An arginine on a surface loop, its positive charge set among leucines and prolines, distinguished the site examined on 7-carboxy-7-deazaguanine synthase (QueE) from Hyperthermus butylicus.

The target sequence was: MSRSARRKTSALNTVLRVVEVFASIQGEGPFTGTYSVFVRLAGCNLRCPFCDTRYAWSLEAGKPLGVEELVEEIARYEPSLVVITGGEPLLQRHPLNSLVEGLESLGLRVQLETNGILPAPARDEQLWRVYHVVSPKDVPVRVPGAKLHPSWVDYARATGRAWFKFLVANEQHVREVAEYVAKLGIPRSRVYIMPLTPEKLDMKELLELHSRIASLAVKWRLNFSPRLHLLVQLP

The starting design, a helical minibinder of 88 residues, was: SDEFKKRFEEVVRKMEELIRRYEETGDEKYLEEALRLAEEAVRLARESGDPELISEALNLLAIVLFYLGRFEEADRVLEEAMKIWEEH

This is the structural model for those sequences.
């Protein structure tokens, strides 16, 4: 009965542009330590100077994979968590919703990583039901065009399925984060601060930075996120 | 400056609605209209002389170019936005 809208939507791609799929440990945020499969999607709407996944910036970096094929590949890893990351995964929103549907039909738990510039999921999207770690890039380092969409705060409040993670290097950065989240009405229980790691730290320097930022998290009563995969030398 | 900011915010809201309609329908006419709005936002931001507005407008243009599949143009636009940020 319904047809023209459904036919147009079904003519949209069921294909994702994927840079890599790999198994590792979730090293950041509320699910730190979980055996995970990472799906890195191509394309990003930002050019952060501190990005450590620059190879995912262009959509041309991604290989086209069918959603059904990707679900089967992910399932073979038997993950405890599927982490969808990128670039910015929400640039491929339509086929991403199809991927989430497939993963959830197998009972797989899904977490999305996003810079929060594109809107939070609507209630009728498959993405509504998954977990989100939102990493705004407008505080404390002001990346051009990196404005958090206000719907993420509403989504976090309505669902309890979003957390906010901020890269910080020092106490002034933590102060700026605290002011920002207070202005937006984001409760501290939903906020993580994470070390902003320069590209060339030895292990001692990395541990010292983690110690300093963890101490600041305690002082400011915020959650601390490590970069655990760097500490244990996993991808 | 408040006048530019108000107009910029309205253009952004209209562009977001057009992108949503594209996502619902697959009809590229919505992206073509969003492109015209993005180009207008860039012109307005440049007239304002505000580097933050210019960088934000360029980011929005890049998003529309990504949806249109014009990836090399989107990359160039994002590189310009970063260059402006580095200068300020």
């Amino acid at each position: 009965m319904s047809r023209s809208a459904r036919r147009k939507t079904s003519a949209l791609n069921t294909v994702l542009r994927v840079v890599e799929v790999f198994a590792s440990i979730q090293g950041e945020g509320p699910f730190t330590g979980t055996y995970s499969v990472f799906v890195r999607l191509a394309g990003c709407n930002l050019r952060c100077p501190f990005c450590d996944t620059r190879y995912a910036w262009s959509l041309e970096a991604g290989k086209p994979l069918g959603v059904e094929e990707l679900v089967e590949e992910i399932a073979r890893y038997e993950p405890s968590l599927v982490v969808i990351t990128g670039g910015e995964p929400l640039l491929q929103r339509h086929p991403l919703n199809s991927l989430v549907e497939g993963l959830e039909s197998l009972g797989l738990r899904v977490q999305l990583e996003t810079n929060g510039i594109l809107p939070a999921p609507a209630r009728d999207e498959q993405l509504w039901r998954v977990y989100h770690v939102v990493s705004p890039k407008d505080v404390p380092v002001r990346v051009p065009g990196a404005k958090l969409h206000p719907s993420w705060v509403d989504y976090a409040r309505a669902t309890g399925r979003a957390w906010f993670k901020f890269l910080v290097a020092n106490e002034q950065h933590v102060r700026e984060v605290a002011e920002y989240v207070a202005k937006l009405g984001i409760p501290r229980s939903r906020v993580y601060i994470m070390p902003l790691t320069p590209e060339k730290l030895d292990m001692k320097e990395l541990l010292e930075l983690h110690s300093r930022i963890a101490s600041l998290a305690v002082k400011w009563r915020l959650n601390f996120s490590p970069r655990l995969h760097l500490l244990v030398q996993l991808p | 400056s408040d006048e530019f900011k108000k107009r910029f915010e309205e253009v952004v809201r209209k562009m977001e609605e057009l992108i949503r309609r594209y996502e619902e329908t697959g009809d590229e006419k919505y992206l073509e209209e969003a492109l015209r709005l993005a180009e207008e936002a860039v012109r307005l931001a440049r007239e304002s002389g505000d580097p933050e507005l210019i960088s934000e407008a360029l980011n929005l243009l890049a998003i529309v170019l990504f949806y249109l599949g014009r990836f090399e143009e989107a990359d160039r636009v994002l590189e310009e936005a970063m260059k402006i940020w580095e200068e300020h």

All structures and effects on binding were computed predictions, not measurements. Each design was built from, and compared with, the best one so far, termed the template.

## Design 1: Y67W

Y67W enlarged an aromatic residue on the binder's third helix, whose contacts were unknown because the starting design could not be placed reliably. With Y67W present, the predicted hold on the target tightened. Trp67 lay against target Leu118, suggesting that the broader ring offered a useful nonpolar contact. This design became the template.

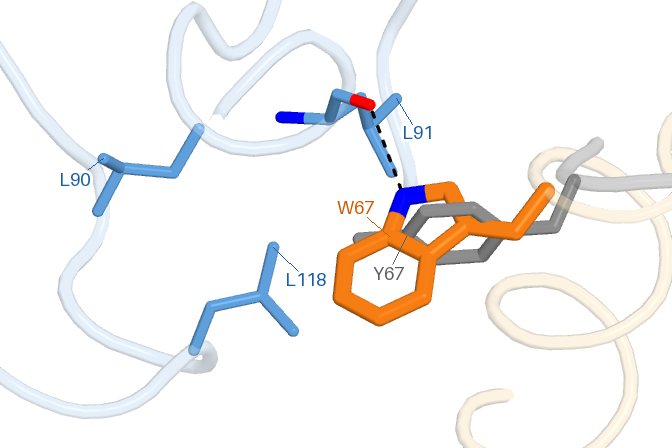
Y67W is shown with the old side chain in gray, the new in orange, and target Leu90, Leu91 and Leu118 in blue. The close-ups each come from a single predicted structure, whose polar contacts are dashed; the description keeps to bonds found in a majority of the models.

## Design 2: W67L and D75E

W67L removed the ring touching target Leu118, while D75E lengthened the fourth-helix acid paired with target Arg47. The variant gained predicted affinity and was carried forward. Leu67 only grazed target Leu91, and Glu75 kept the salt bridge. Binder Glu28 also paired with target Lys8, while binder Met82 left target Pro49. Neither substitution could be credited alone.

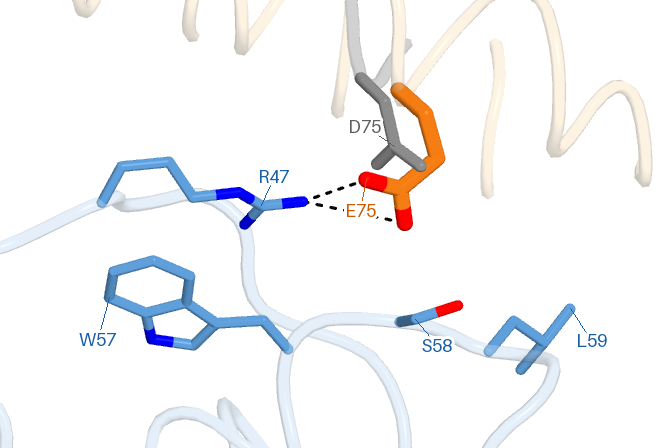
D75E is shown with target Arg47, Trp57, Ser58 and Leu59.

## Design 3: E75A

E75A removed the carboxylate that faced target Arg47. The substitution greatly weakened predicted binding and was discarded. The binder no longer had a dependable placement, probably because alanine could not replace an anchoring salt bridge.

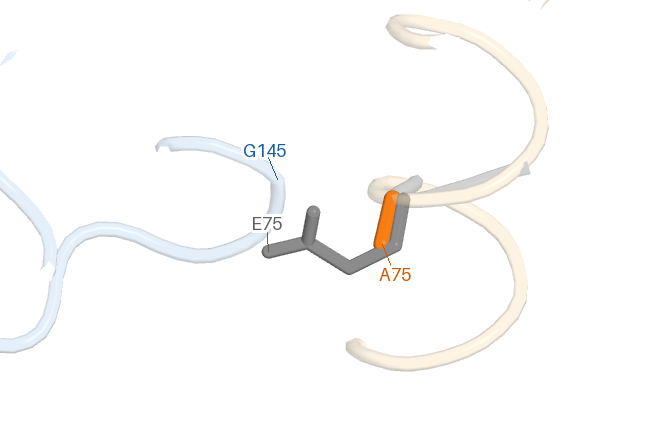
E75A is shown near target Gly145, with the old binder superimposed on the new pose.

## Design 4: E75D and W85Y

E75D shortened the partner of target Arg47. W85Y replaced a fourth-helix tryptophan that touched target Pro49, Val143 and Pro144 and hydrogen-bonded to the Arg142 backbone. Owing to this pair, the modelled interaction was reinforced, and both entered the template. Asp75 retained the salt bridge, and Tyr85 kept the hydrogen bond and the Pro144 contact, but binder Glu28 lost target Lys8. These contacts did not explain the gain.

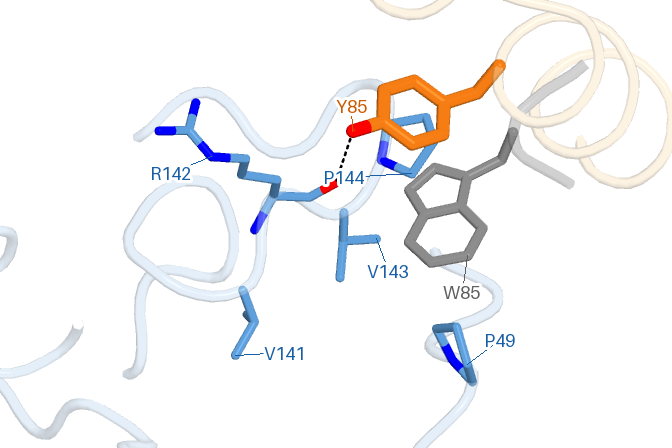
W85Y is shown with target Pro49 and Val141 to Pro144.

## Design 5: I63M and Y85W

I63M altered a third-helix isoleucine resting on target Asn45, Leu91 and Leu118, and Y85W replaced the tyrosine at target Arg142 and Pro144. Relative to the template, which was retained, this design was predicted to bind worse. The binder shifted, with Met63 meeting target Leu91, Arg93 and Leu118, and Trp85 meeting Pro144 and Gly145. New contacts formed elsewhere, but binder Glu16, Ser55 and Phe66 lost target His149, Pro144 and Leu91, respectively. The longer side chains may have disturbed the overall fit.

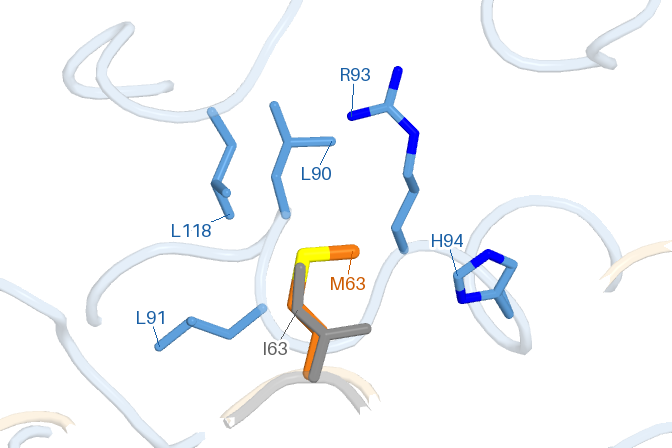
I63M is shown with target Leu91, Arg93, His94 and Leu118, the old binder overlaid on the new pose.

## Design 6: E52D and M82W

E52D shortened a third-helix acid without a stable partner, and M82W enlarged a fourth-helix residue touching target Arg47, Pro49 and Pro144. With both present, the predicted hold stayed about the same, so the template stood. Asp52 paired with target Arg142, while Trp82 hydrogen-bonded to the Arg47 backbone and covered Pro49, Val143 and Pro144. Binder Ile63 and Phe71 lost target Leu91 and Leu59, respectively, perhaps offsetting these gains.

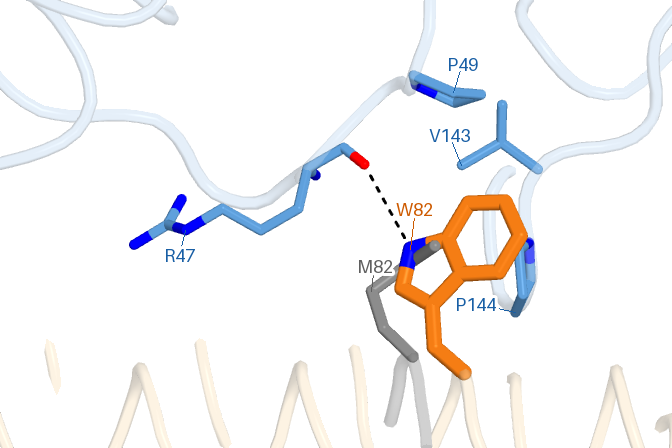
M82W is shown with target Arg47, Pro49, Val143 and Pro144.

## Design 7: N59M and F66W

On the third helix, N59M replaced an amide that hydrogen-bonded to the target's Asn45 backbone and touched Gly145, while F66W enlarged the ring on target Leu59 and Leu91. The variant lost much of its predicted affinity and was dropped. No reliable arrangement emerged, possibly reflecting the missing hydrogen bond, crowding by tryptophan, or both.

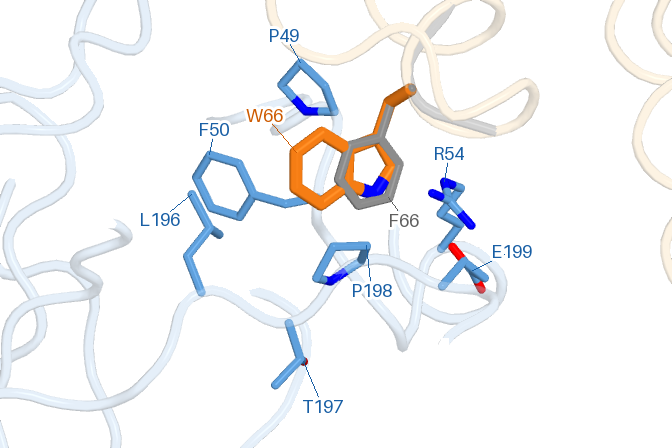
F66W is shown near target Pro49, Phe50, Arg54 and Leu196 to Glu199, the old binder overlaid on the new pose.

## Design 8: A62G, L65Y and Y85W

A62G and L65Y changed third-helix residues that made no lasting target contact, and Y85W replaced the tyrosine at target Arg142 and Pro144. Together they sharply weakened predicted binding and were not kept. The binder's position became uncertain. Glycine may have destabilized the helix, although its effect was not isolated.

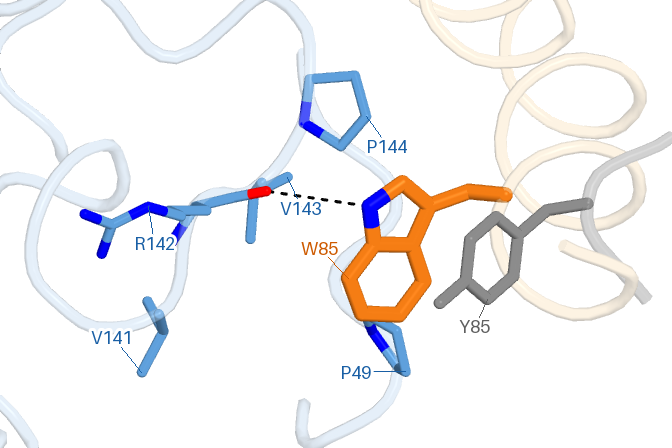
Y85W is shown with target Pro49 and Val141 to Pro144, the old binder overlaid on the new pose.

## Design 9: F66L

F66L exchanged the ring on target Leu59 and Leu91 for a smaller, branched side chain. Due to F66L, the modelled interaction was reinforced, giving a new template. Leu66 kept both contacts and added target Asn45, although binder Ile63 lost Leu91. Leucine probably fitted this space more closely than a flat, rigid ring.

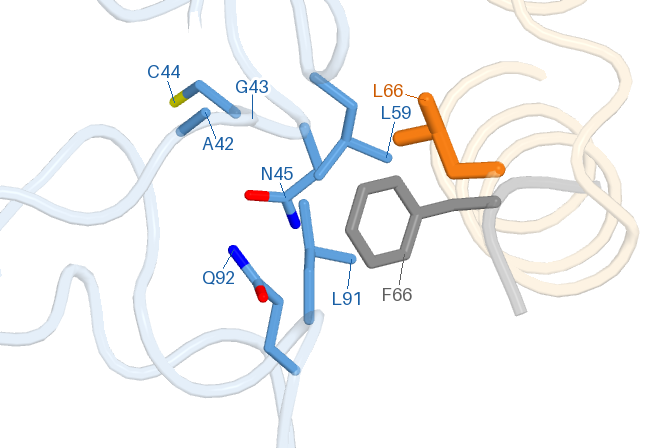
F66L is shown with target Cys44, Asn45, Leu59 and Leu91.

## Design 10: E56D, L66F and Y85W

E56D shortened a third-helix acid that brushed target Gly145 and Lys147. L66F replaced the leucine on target Asn45, Leu59 and Leu91, and Y85W the tyrosine that now touched only Pro144. This design was expected to bind far worse than the template and was set aside. Asp56 hydrogen-bonded to the Gly145 backbone and Trp85 made broader contacts, but Phe66 lost Asn45. The additions apparently could not compensate for the changes in fit.

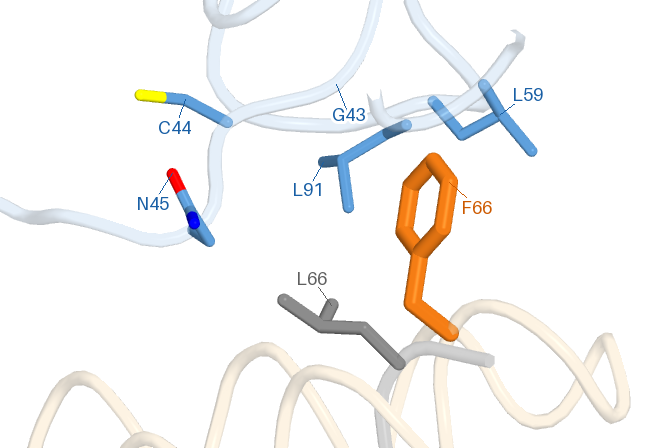
L66F is shown with target Gly43 to Asn45, Leu59 and Leu91.

## Design 11: L66F, F71W and Y85W

F71W enlarged a fourth-helix ring lying on target Leu59 and Glu60, alongside the same L66F and Y85W reversions. With all three present, the predicted hold loosened greatly, and none was kept. The binder moved, leaving Phe66 only target Leu91 and Trp71 only Leu59. Binder Asn59 switched its hydrogen bond from the target's Asn45 backbone to that of Pro144. The combined bulk may have displaced the third helix.

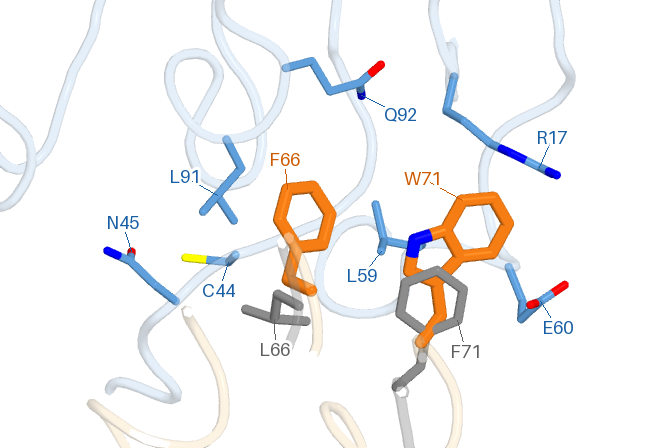
L66F and F71W are shown with target Asn45, Leu59, Glu60 and Leu91.

## Design 12: L66F, M82Y and Y85W

M82Y replaced the methionine spanning target Arg47 and Pro144, again with L66F and Y85W. The variant suffered a large loss of predicted affinity and was discarded. Tyr82 touched only Arg47 and Phe66 lost target Asn45, although Trp85 added Pro49. The rings perhaps followed this surface less well than the flexible side chains they replaced.

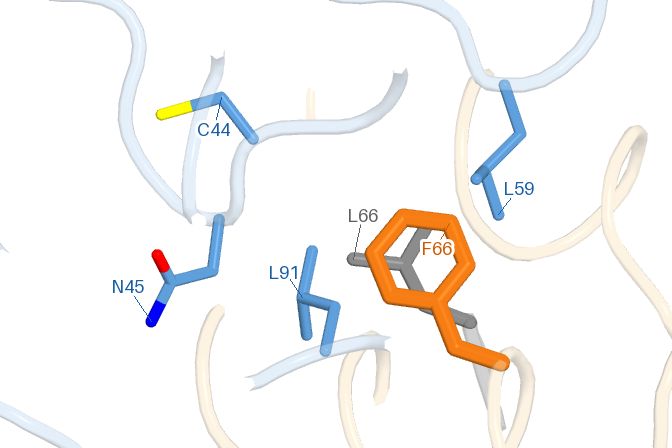
L66F is shown beside target Cys44, Asn45, Leu59 and Leu91.

## Design 13: D75Y

D75Y put a neutral aromatic residue in place of the acid paired with target Arg47. It severely weakened predicted binding, and the template remained. As with alanine, the binder could not be placed reliably, which pointed to lost charge rather than size as the common cause.

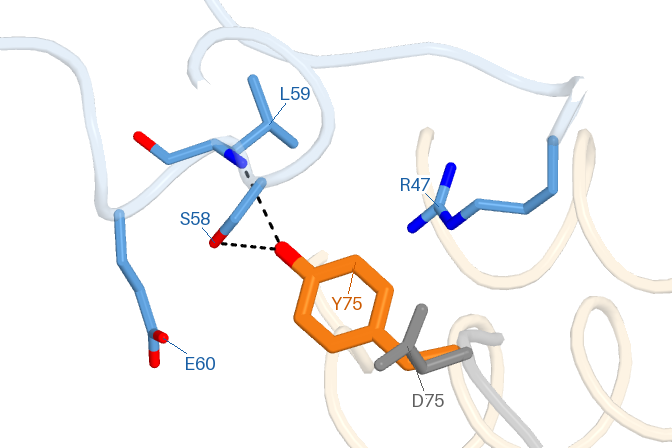
D75Y is shown with target Arg47 and Ser58 to Glu60.

## Design 14: S55D, L66F and Y85W

S55D introduced a charge at a third-helix serine touching target Pro144, together with L66F and Y85W. These substitutions strongly undermined the modelled interaction and were not adopted. Asp55 still met Pro144 and Trp85 spread along that loop, but the binder shifted, Met82 lost Pro144, and Phe66 lacked target Asn45. The two reversions had accompanied four large losses, making them a plausible shared cause.

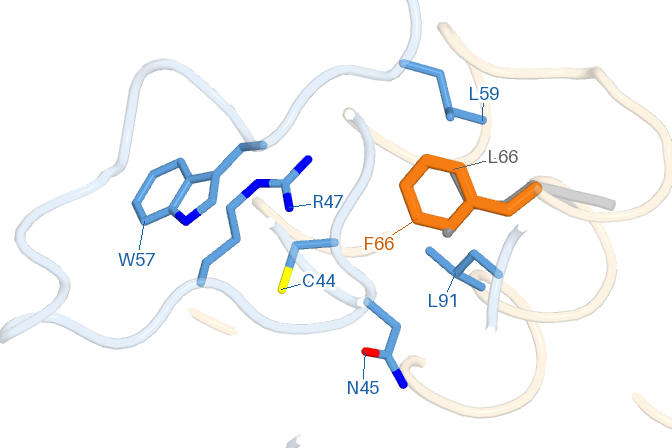
L66F is shown with target Asn45, Arg47, Trp57, Leu59 and Leu91.

## The preferred interface

Design 9 was the best overall, with the sequence: SDEFKKRFEEVVRKMEELIRRYEETGDEKYLEEALRLAEEAVRLARESGDPELISEALNLLAIVLLLLGRFEEADRVLEEAMKIYEEH

It differed from the start by F66L, Y67L and W85Y and was predicted to bind far better, with moderate confidence in its interface.

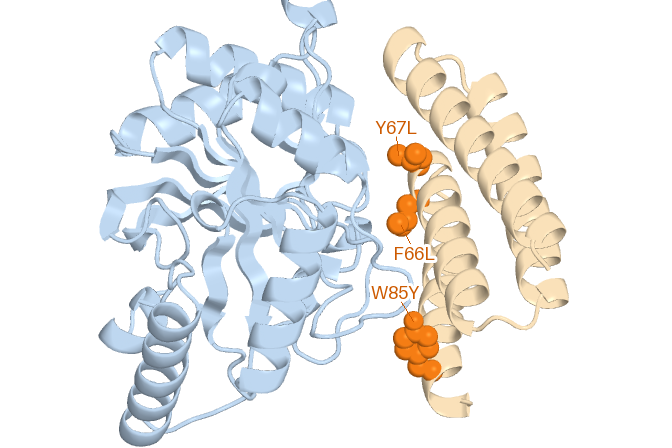
The final complex is shown with the target in pale blue, the binder in pale orange, and side chains differing from the start as orange spheres.

The predictions most clearly favored an acid at binder position 75, opposite target Arg47, where both aspartate and glutamate served. They also favored leucine over phenylalanine at position 66, against target Asn45, Leu59 and Leu91. Leucine at 67 and tyrosine at 85, the latter on target Pro144, were supported only in combination with other substitutions.

The remaining modelled interface relied on nonpolar binder side chains: Ile63 on target Asn45 and Leu118, Phe71 on Leu59 and Glu60, Leu78 on Asn45 and Arg47, and Met82 on Arg47 and Pro144. Among polar binder residues, Asn59 hydrogen-bonded to the target's Asn45 backbone and Glu16 to His149, while Ser55 touched Pro144 and Glu23 touched Arg93. The predictions argued against removing the charge at position 75 or adding several bulky rings across this face, even where they created new contacts.